Researcher: The target is an endonuclease domain-containing protein from Brevundimonas vesicularis, or possibly one domain of it: MSLPEVLIWQRIRGHGFRRQHALGVFILDFYRAKDRLCIEIDGQQHDLARDARRDAWLADKDVRTIRIPATAVLNDPDAVAEFILSL

The starting binder is a nanobody: QVQLVESGGGLAQAGGSLRLSCAASGRTSGQPVFAWFRQPPGKEREFVAAGFWSVSRTYYADSVKGRFTISRDNAKNTVYLQMNSLKPEDTAVYYCAAGNTYDYDSPEAYAYWGQGTQVTVSS

A model of the two together, with the target as the first chain:
């Protein structure tokens, strides 16, 4: 796991999330099954169109995706975790 | 699919105030981030303020800090922008946006946009 993923995991473990959850052809960074919530930590380089298609495929499976830049996690991981746990 | 409708724009004098509203409808649970952007005449759309439906944290562009306040009413699915101490450079079309990413100051991060409301500030 990347440093941003470690920082988030340290704060959300024990709150119903699983790491590296496989669904279809995708590996989800964090997944909370009770309400089908996917949290994705995005690195510096990402394809917005590919991300949109992935999010739409997951939405068709009733999985909502919330995306978080890695830089936001590095800047204030506590604020990001508070947001995630409020969802 | 989320629909956003802005209102409350108009003409103000420098030093005056306006309050913008953005009514959200549809499936808003998948779009937990909301923001205001503005497009001044002849310029590109720029970030103004952002907030979240589920936490009280807010972010502001430097040019509006201390003058503008973003807020929301969860019961009405409505976002507000209180604009105080208005300046002629605040003249722009103001847009409400909703998205699923914590990249709050990037217009590309937002999938849903209102049609905009004109704010004109005269000297």
């Amino acid at each position: 796991m990347s440093l941003p993923e470690v920082l988030i995991w340290q704060r959300i473990r024990g709150h119903g999330f699983r790491r590296q959850h496989a669904l279809g052809v995708f590996i989800l960074d964090f997944y909370r099954a009770k309400d089908r919530l996917c949290i994705e930590i995005d690195g510096q380089q990402h394809d917005l169109a590919r991300d949109a298609r992935r999010d739409a495929w997951l939405a068709d499976k009733d999985v909502r995706t919330i995306r978080i830049p890695a830089t936001a996690v590095l800047n204030d991981p506590d604020a990001v975790a508070e947001f995630i746990l409020s969802l | 699919q989320v629909q956003l409708v802005e209102s409350g724009g108009g003409l103000a004098q420098a030093g005056g105030s306006l309050r913008l509203s953005c009514a959200a409808s549809g499936r808003t649970s998948g779009q937990p981030v909301f923001a205001w952007f503005r497009q001044p005449p002849g310029k590109e759309r720029e970030f103004v303020a952002a907030g979240f439906w589920s936490v009280s944290r807010t972010y502001y562009a430097d040019s509006v800090k201390g003058r503008f306040t973003i807020s929301r009413d969860n019961a009405k699915n409505t976002v507000y922008l209180q604009m105080n101490s208005l300046k002629p450079e605040d003249t722009a079309v103001y847009y409400c946006a909703a998205g699923n990413t914590y990249d709050y100051d990037s217009p590309e991060a937002y999938a849903y946009w209102g049609q905009g409301t004109q704010v004109t500030v005269s000297s």

Numbering is sequential along each chain, without antibody conventions. What is the site like?

Modeller: It centres on the target's strand from R64 to P69 and a helical face carrying A79, V80, E82, F83 and S86. The binder's CDR3 pairs with the strand through N100 and Y102, whose ring lies against target I68, A72, V80 and F83. In CDR2, F52, S54, V55 and R57 meet the helix, while S29 and P32 in CDR1 reach target R64, I66, F83 and L87. All structures here are computed, as is every verdict on whether binding strengthens, weakens or holds.

Researcher: Call the best design so far the template. How does it take R57G+Y102F?

Modeller: Predicted affinity falls steeply, and no reliable pose emerges. Glycine removes the binder's salt bridge to target E82, while phenylalanine keeps the ring at 102 but lacks its hydroxyl. Either could be responsible.

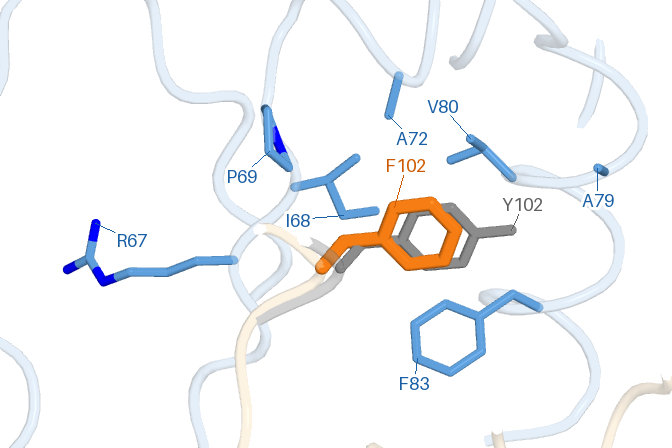
Y102F near target R67, I68, V80 and F83, with the old side chain gray, the new one orange and target residues blue. Here and below, any dashes link polar atoms that lie close in one sampled model; the discussion ignores those that don't recur across predictions.

Researcher: What about G30T+D103L?

Modeller: Predicted binding is improved, and this becomes the template. Glycine 30 only grazes target I66, whereas threonine rests against target R64. Leucine 103 touches target P69 less than aspartate does, and binder T101 loses its hydrogen bond to the R67 backbone. This trial cannot apportion the credit.

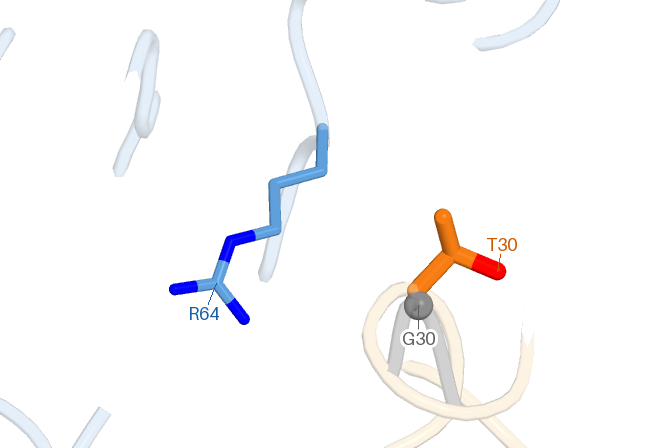
G30T beside target R64.

Researcher: And F52L+Y102N?

Modeller: The pair greatly underperforms in silico, with no dependable pose. Both replacements remove aromatic rings that lie against target F83, and asparagine is small and polar for the hydrophobic patch that Y102 covers.

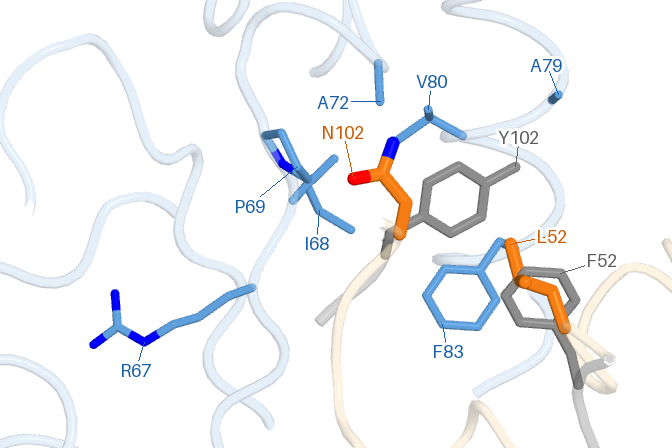
F52L+Y102N laid onto the template's pose, with target I68, V80 and F83.

Researcher: What does F52N+S54A do?

Modeller: It is predicted to diminish binding severely, and the binder cannot be placed with confidence. Asparagine is probably a poor partner for target F83, and alanine cannot make serine's hydrogen bond to target S86.

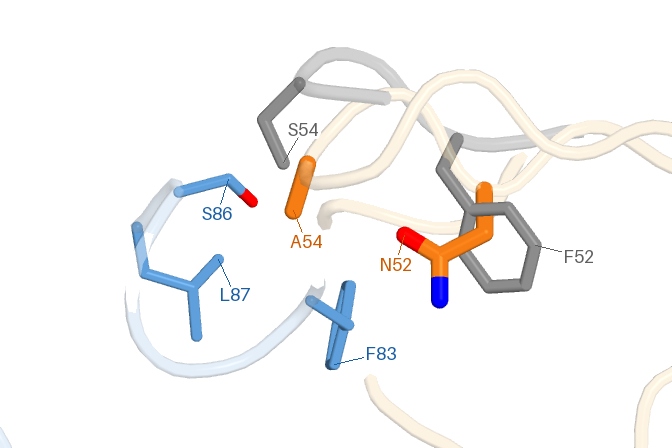
F52N+S54A laid onto the template's pose, with target F83, S86 and L87.

Researcher: How does S54F+R57L fare?

Modeller: Predicted affinity decreases. The binder adopts another pose, with F54 against target I68, V80 and F83, and L57 against T71. The polar links from these positions to target S86 and E82 are gone. The new ring occupies the patch that binder Y102 covers in the template, so it may compete for that surface.

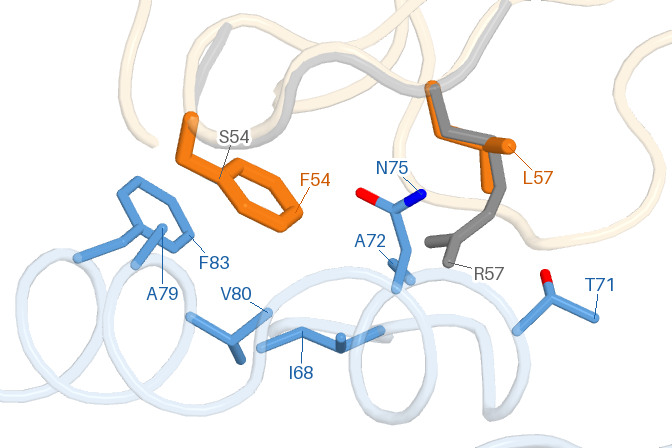
S54F+R57L with target I68, T71, V80 and F83, the old binder laid onto the new pose.

Researcher: What happens with T101S+Y102I?

Modeller: Predicted binding is heavily reduced, leaving no trustworthy pose. Serine lacks the methyl of T101, which sits against target R67 and P69. Isoleucine is hydrophobic but probably cannot span the patch as tyrosine's flat ring does.

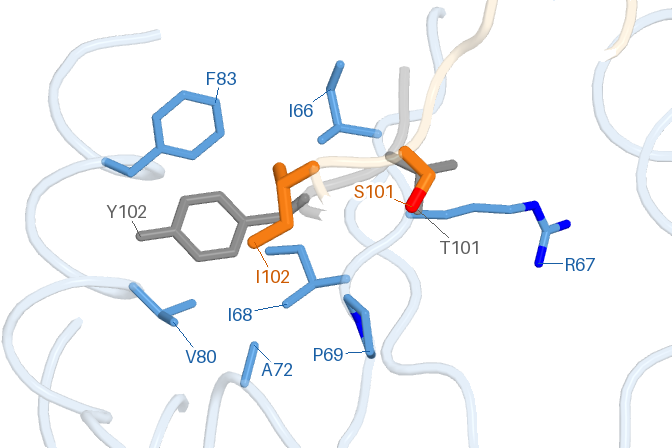
T101S+Y102I near target R67, I68, P69 and F83.

Researcher: And S29G+L103M?

Modeller: Predicted affinity falls a long way. The backbone hydrogen bond from binder position 29 to target R64 fades to a light touch, perhaps because glycine loosens the loop, and binder V55 leaves target F83. Methionine sits more closely on target P69, and binder R57 gains a salt bridge to D76, evidently without compensating.

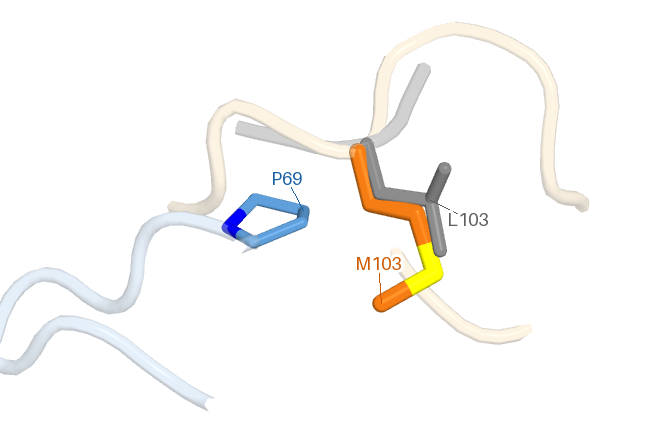
L103M beside target P69.

Researcher: What about S54R alone?

Modeller: It underperforms in silico by a wide margin. Arginine still touches target S86 but loses serine's hydrogen bond. Binder V55 comes off target F83, although binder V33 now meets it and R57 reaches target D76. I infer that a small polar side chain fits this end of the helix better than a long charged one.

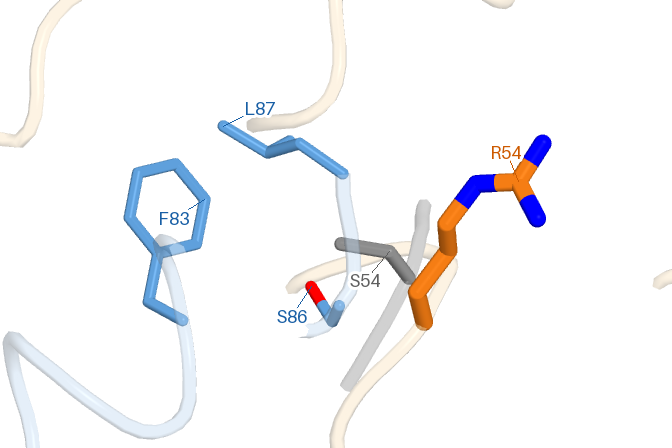
S54R with target F83, S86 and L87.

Researcher: How about F52Y+L103F?

Modeller: Predicted affinity decreases sharply. Tyrosine stays on target F83, while F103 spreads across target D42, R67 and P69, and the rest of CDR3 adds contacts along the strand. However, binder S29 loses its bond to R64, and S54 and V55 ease off target S86 and F83. Gains at CDR3 seem to come at the other loops' expense.

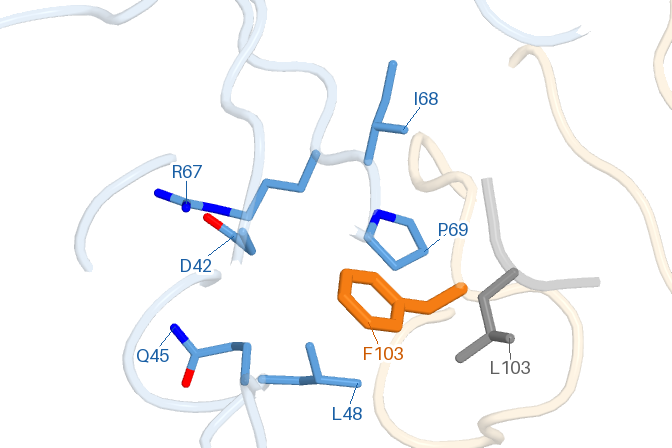
L103F near target D42, R67 and P69.

Researcher: What comes of R57Y+Y102F?

Modeller: Predicted binding is greatly reduced. Binder F102 keeps tyrosine's backbone pairing and hydrophobic partners. Y57 still lies on target A79 but offers E82 a neutral hydrogen bond instead of a salt bridge. The lost charge is a plausible cause, though the missing hydroxyl at 102 could also matter.

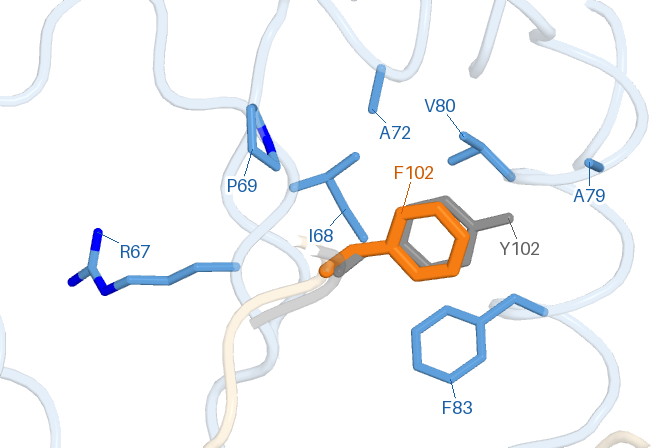
Y102F with target R67, I68, A72, V80 and F83.

Researcher: And F52I+N100Q?

Modeller: These replacements are predicted to diminish binding drastically. Isoleucine still meets target F83, but the pose shifts. Binder N100 hydrogen-bonds to target D55 and the backbones of T65 and R67; glutamine, one carbon longer, trades all that for R64. Binder S29 also lets go of R64, and P32 of I66 and L87. Asparagine's shorter reach may keep the loop aligned with the strand.

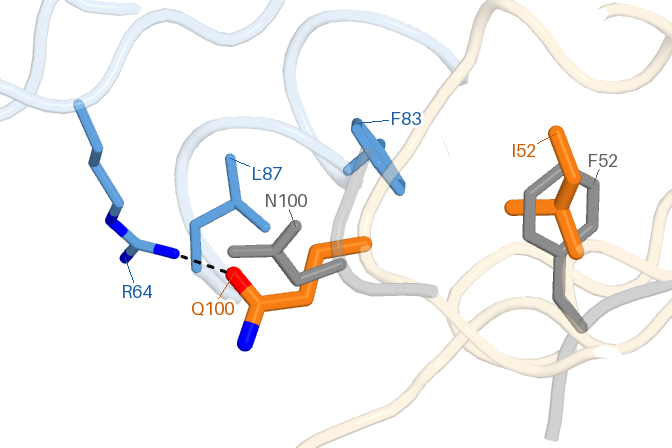
F52I+N100Q with target R64, F83 and L87, the old binder laid onto the new pose.

Researcher: What does N100W+Y102F give?

Modeller: Predicted affinity falls very far, and no convincing pose is found. Bulky tryptophan is unlikely to reproduce asparagine's hydrogen bonds beside the target strand, but Y102F again clouds the attribution.

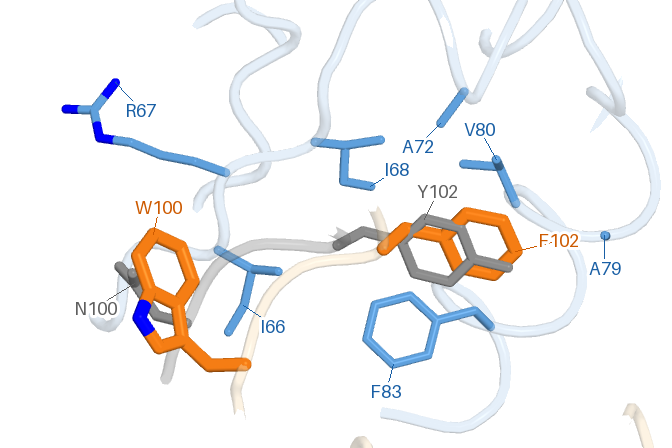
N100W+Y102F near target I66, R67, I68 and F83.

Researcher: And F52M+Y102F?

Modeller: This pair underperforms severely in silico, with the binder's placement uncertain. Flexible methionine may support target F83 less well than a rigid ring. Every variant carrying Y102F has fared poorly, though always with a second replacement.

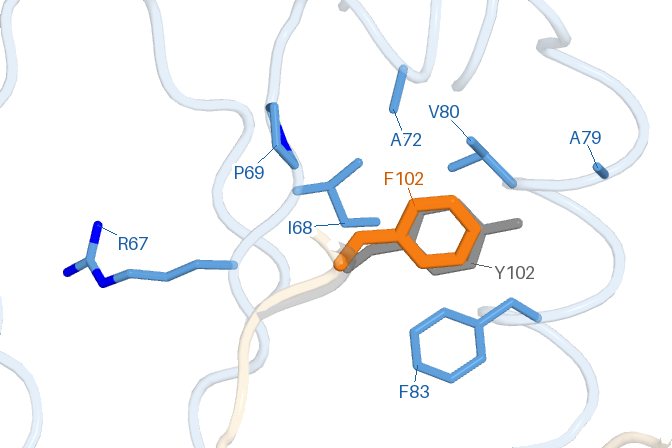
Y102F among target I68, A72, V80 and F83.

Researcher: How does S29R+P32V turn out?

Modeller: Predicted binding is much reduced. Arginine 29 finds no lasting partner and gives up the bond to target R64, whose like charge may repel it. Valine 32 retains target F83 and L87 but loses I66. Binder N100 and T101 also lose contacts with target R67, suggesting that CDR1 helps seat CDR3.

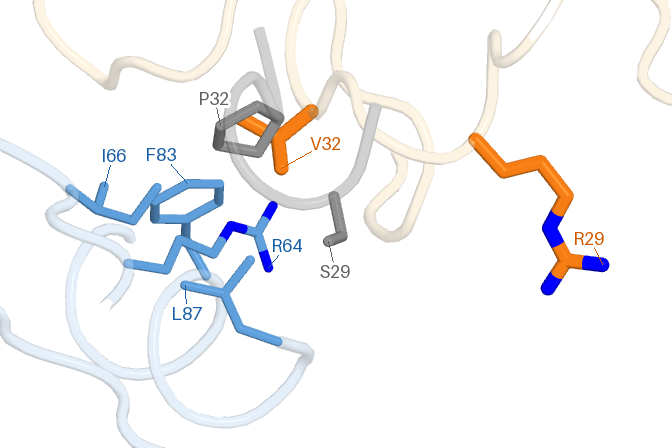
S29R+P32V with target R64, I66, F83 and L87.

Researcher: What about L103D, restoring the starting residue?

Modeller: Predicted affinity decreases. Aspartate sits closer to target P69 and binder T101 regains its bond to the R67 backbone, but binder V55 loses target F83. This isolates leucine as the better choice here, perhaps because placing a charge against proline carries a desolvation cost.

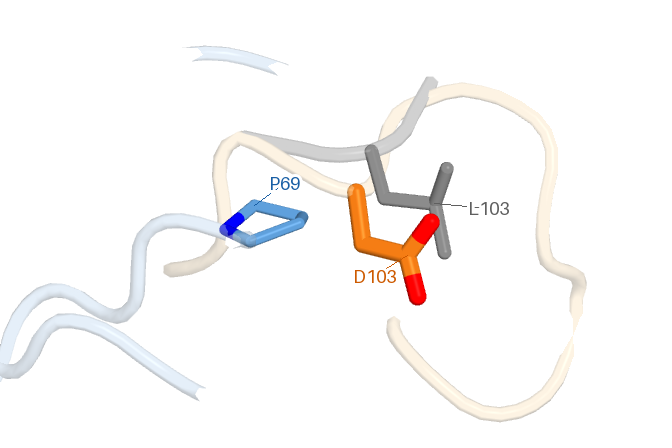
L103D beside target P69.

Researcher: And T30S+V55L?

Modeller: Predicted affinity rises, making this the template. Serine 30 brushes target R64, T65 and I66, where threonine leans on R64. Leucine 55 keeps valine's contacts with target E82 and F83 and extends to S86. Fuller coverage of the helix may explain the gain, but neither replacement is isolated.

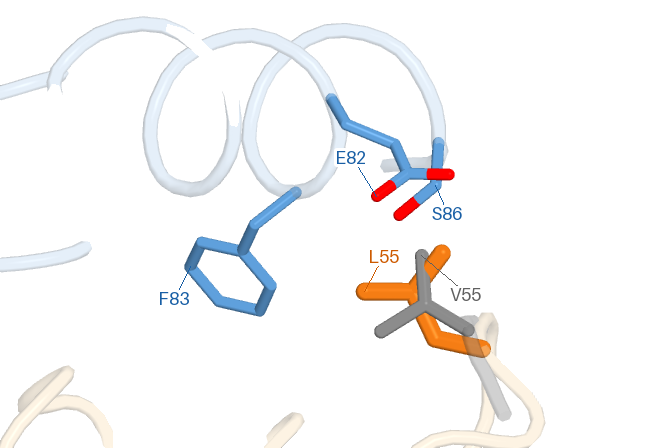
V55L with target E82, F83 and S86.

Researcher: What does L55E do?

Modeller: It is predicted to diminish binding greatly. The pose changes, with binder E55 leaving the helix face to touch target P69 and hydrogen-bond to T71. In leucine's place, a carboxylate would face the like charge of target E82 and the nonpolar F83, which probably drives the move.

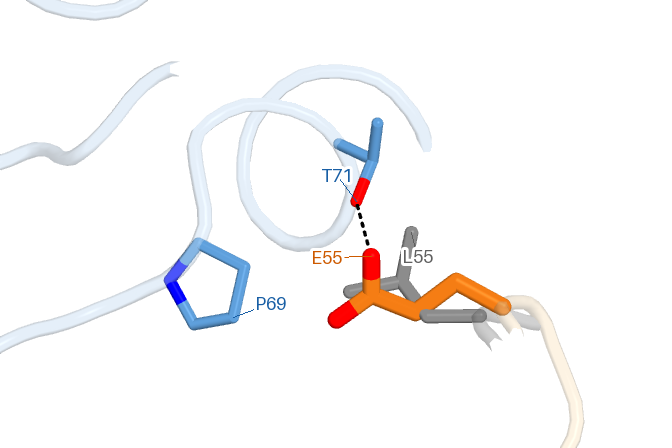
L55E with target P69 and T71, the old binder laid onto the new pose.

Researcher: How does T101S fare alone?

Modeller: It outperforms the template in silico and takes its place. Threonine rests on target R67 and P69, whereas serine only skims R67, so the contacts do not explain the gain. The result does point to Y102I as the likelier problem in T101S+Y102I, although that trial uses an earlier template.

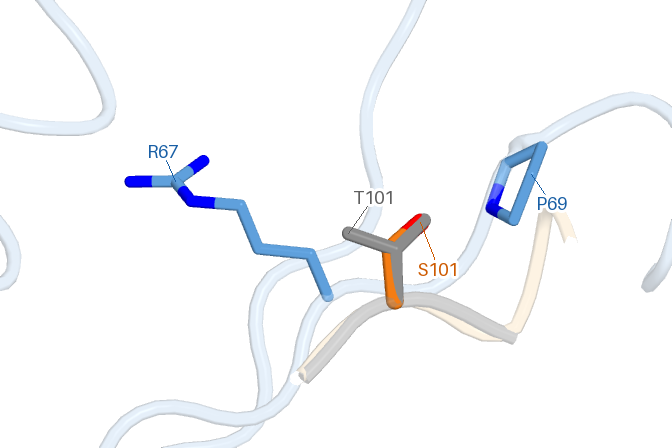
T101S near target R67 and P69.

Researcher: And P32G?

Modeller: Predicted affinity falls dramatically, and no credible pose remains. Proline nestles against target I66, F83 and L87. Glycine removes that surface and frees the backbone, so both packing and loop shape probably suffer.

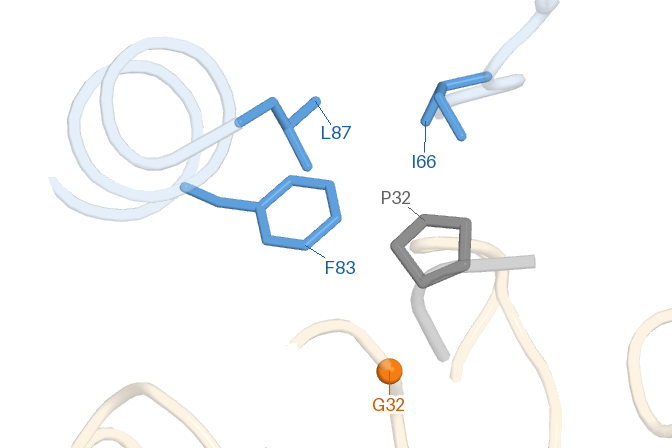
P32G with target I66, F83 and L87.

Researcher: Which design comes out best overall?

Modeller: The one carrying G30S+V55L+T101S+D103L. Its predicted binding is greatly improved over the start, and its modelled interface is confident. Its sequence is: QVQLVESGGGLAQAGGSLRLSCAASGRTSSQPVFAWFRQPPGKEREFVAAGFWSLSRTYYADSVKGRFTISRDNAKNTVYLQMNSLKPEDTAVYYCAAGNSYLYDSPEAYAYWGQGTQVTVSS

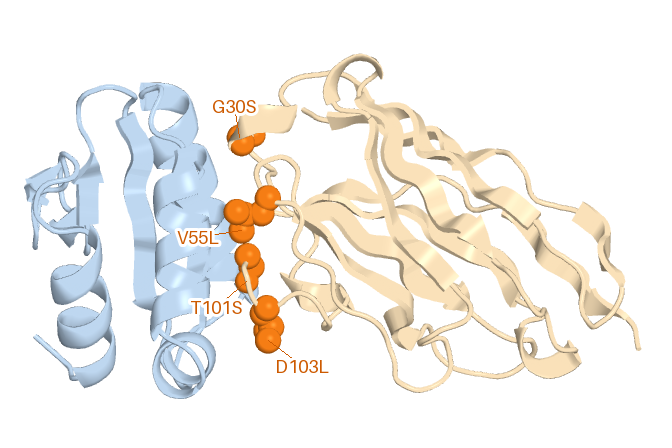
The final complex, target pale blue and binder pale orange, with side chains that differ from the start as orange spheres.

Researcher: So what does this target want from a binder?

Modeller: The predictions favor hydrophobic cover around target F83, supplied by binder P32, F52, L55 and Y102. They also favor backbone pairing with target R67 through N100 and Y102, with asparagine's short amide adding hydrogen bonds. Around the rim, they prefer S29 bonding through its backbone to target R64, a small hydroxyl at 54 for S86, and arginine at 57 for E82. Serine suits binder positions 30 and 101, and leucine suits 103 beside target P69.

The clearest things to avoid, each seen alone, are glycine at 32, arginine at 54, and acidic residues at 55 and 103. Replacing binder S29, F52, R57, N100 or Y102 also goes with lower predicted affinity, though that evidence comes only from pairs. Extra contacts in one loop are not favored when the other loops lose their hold.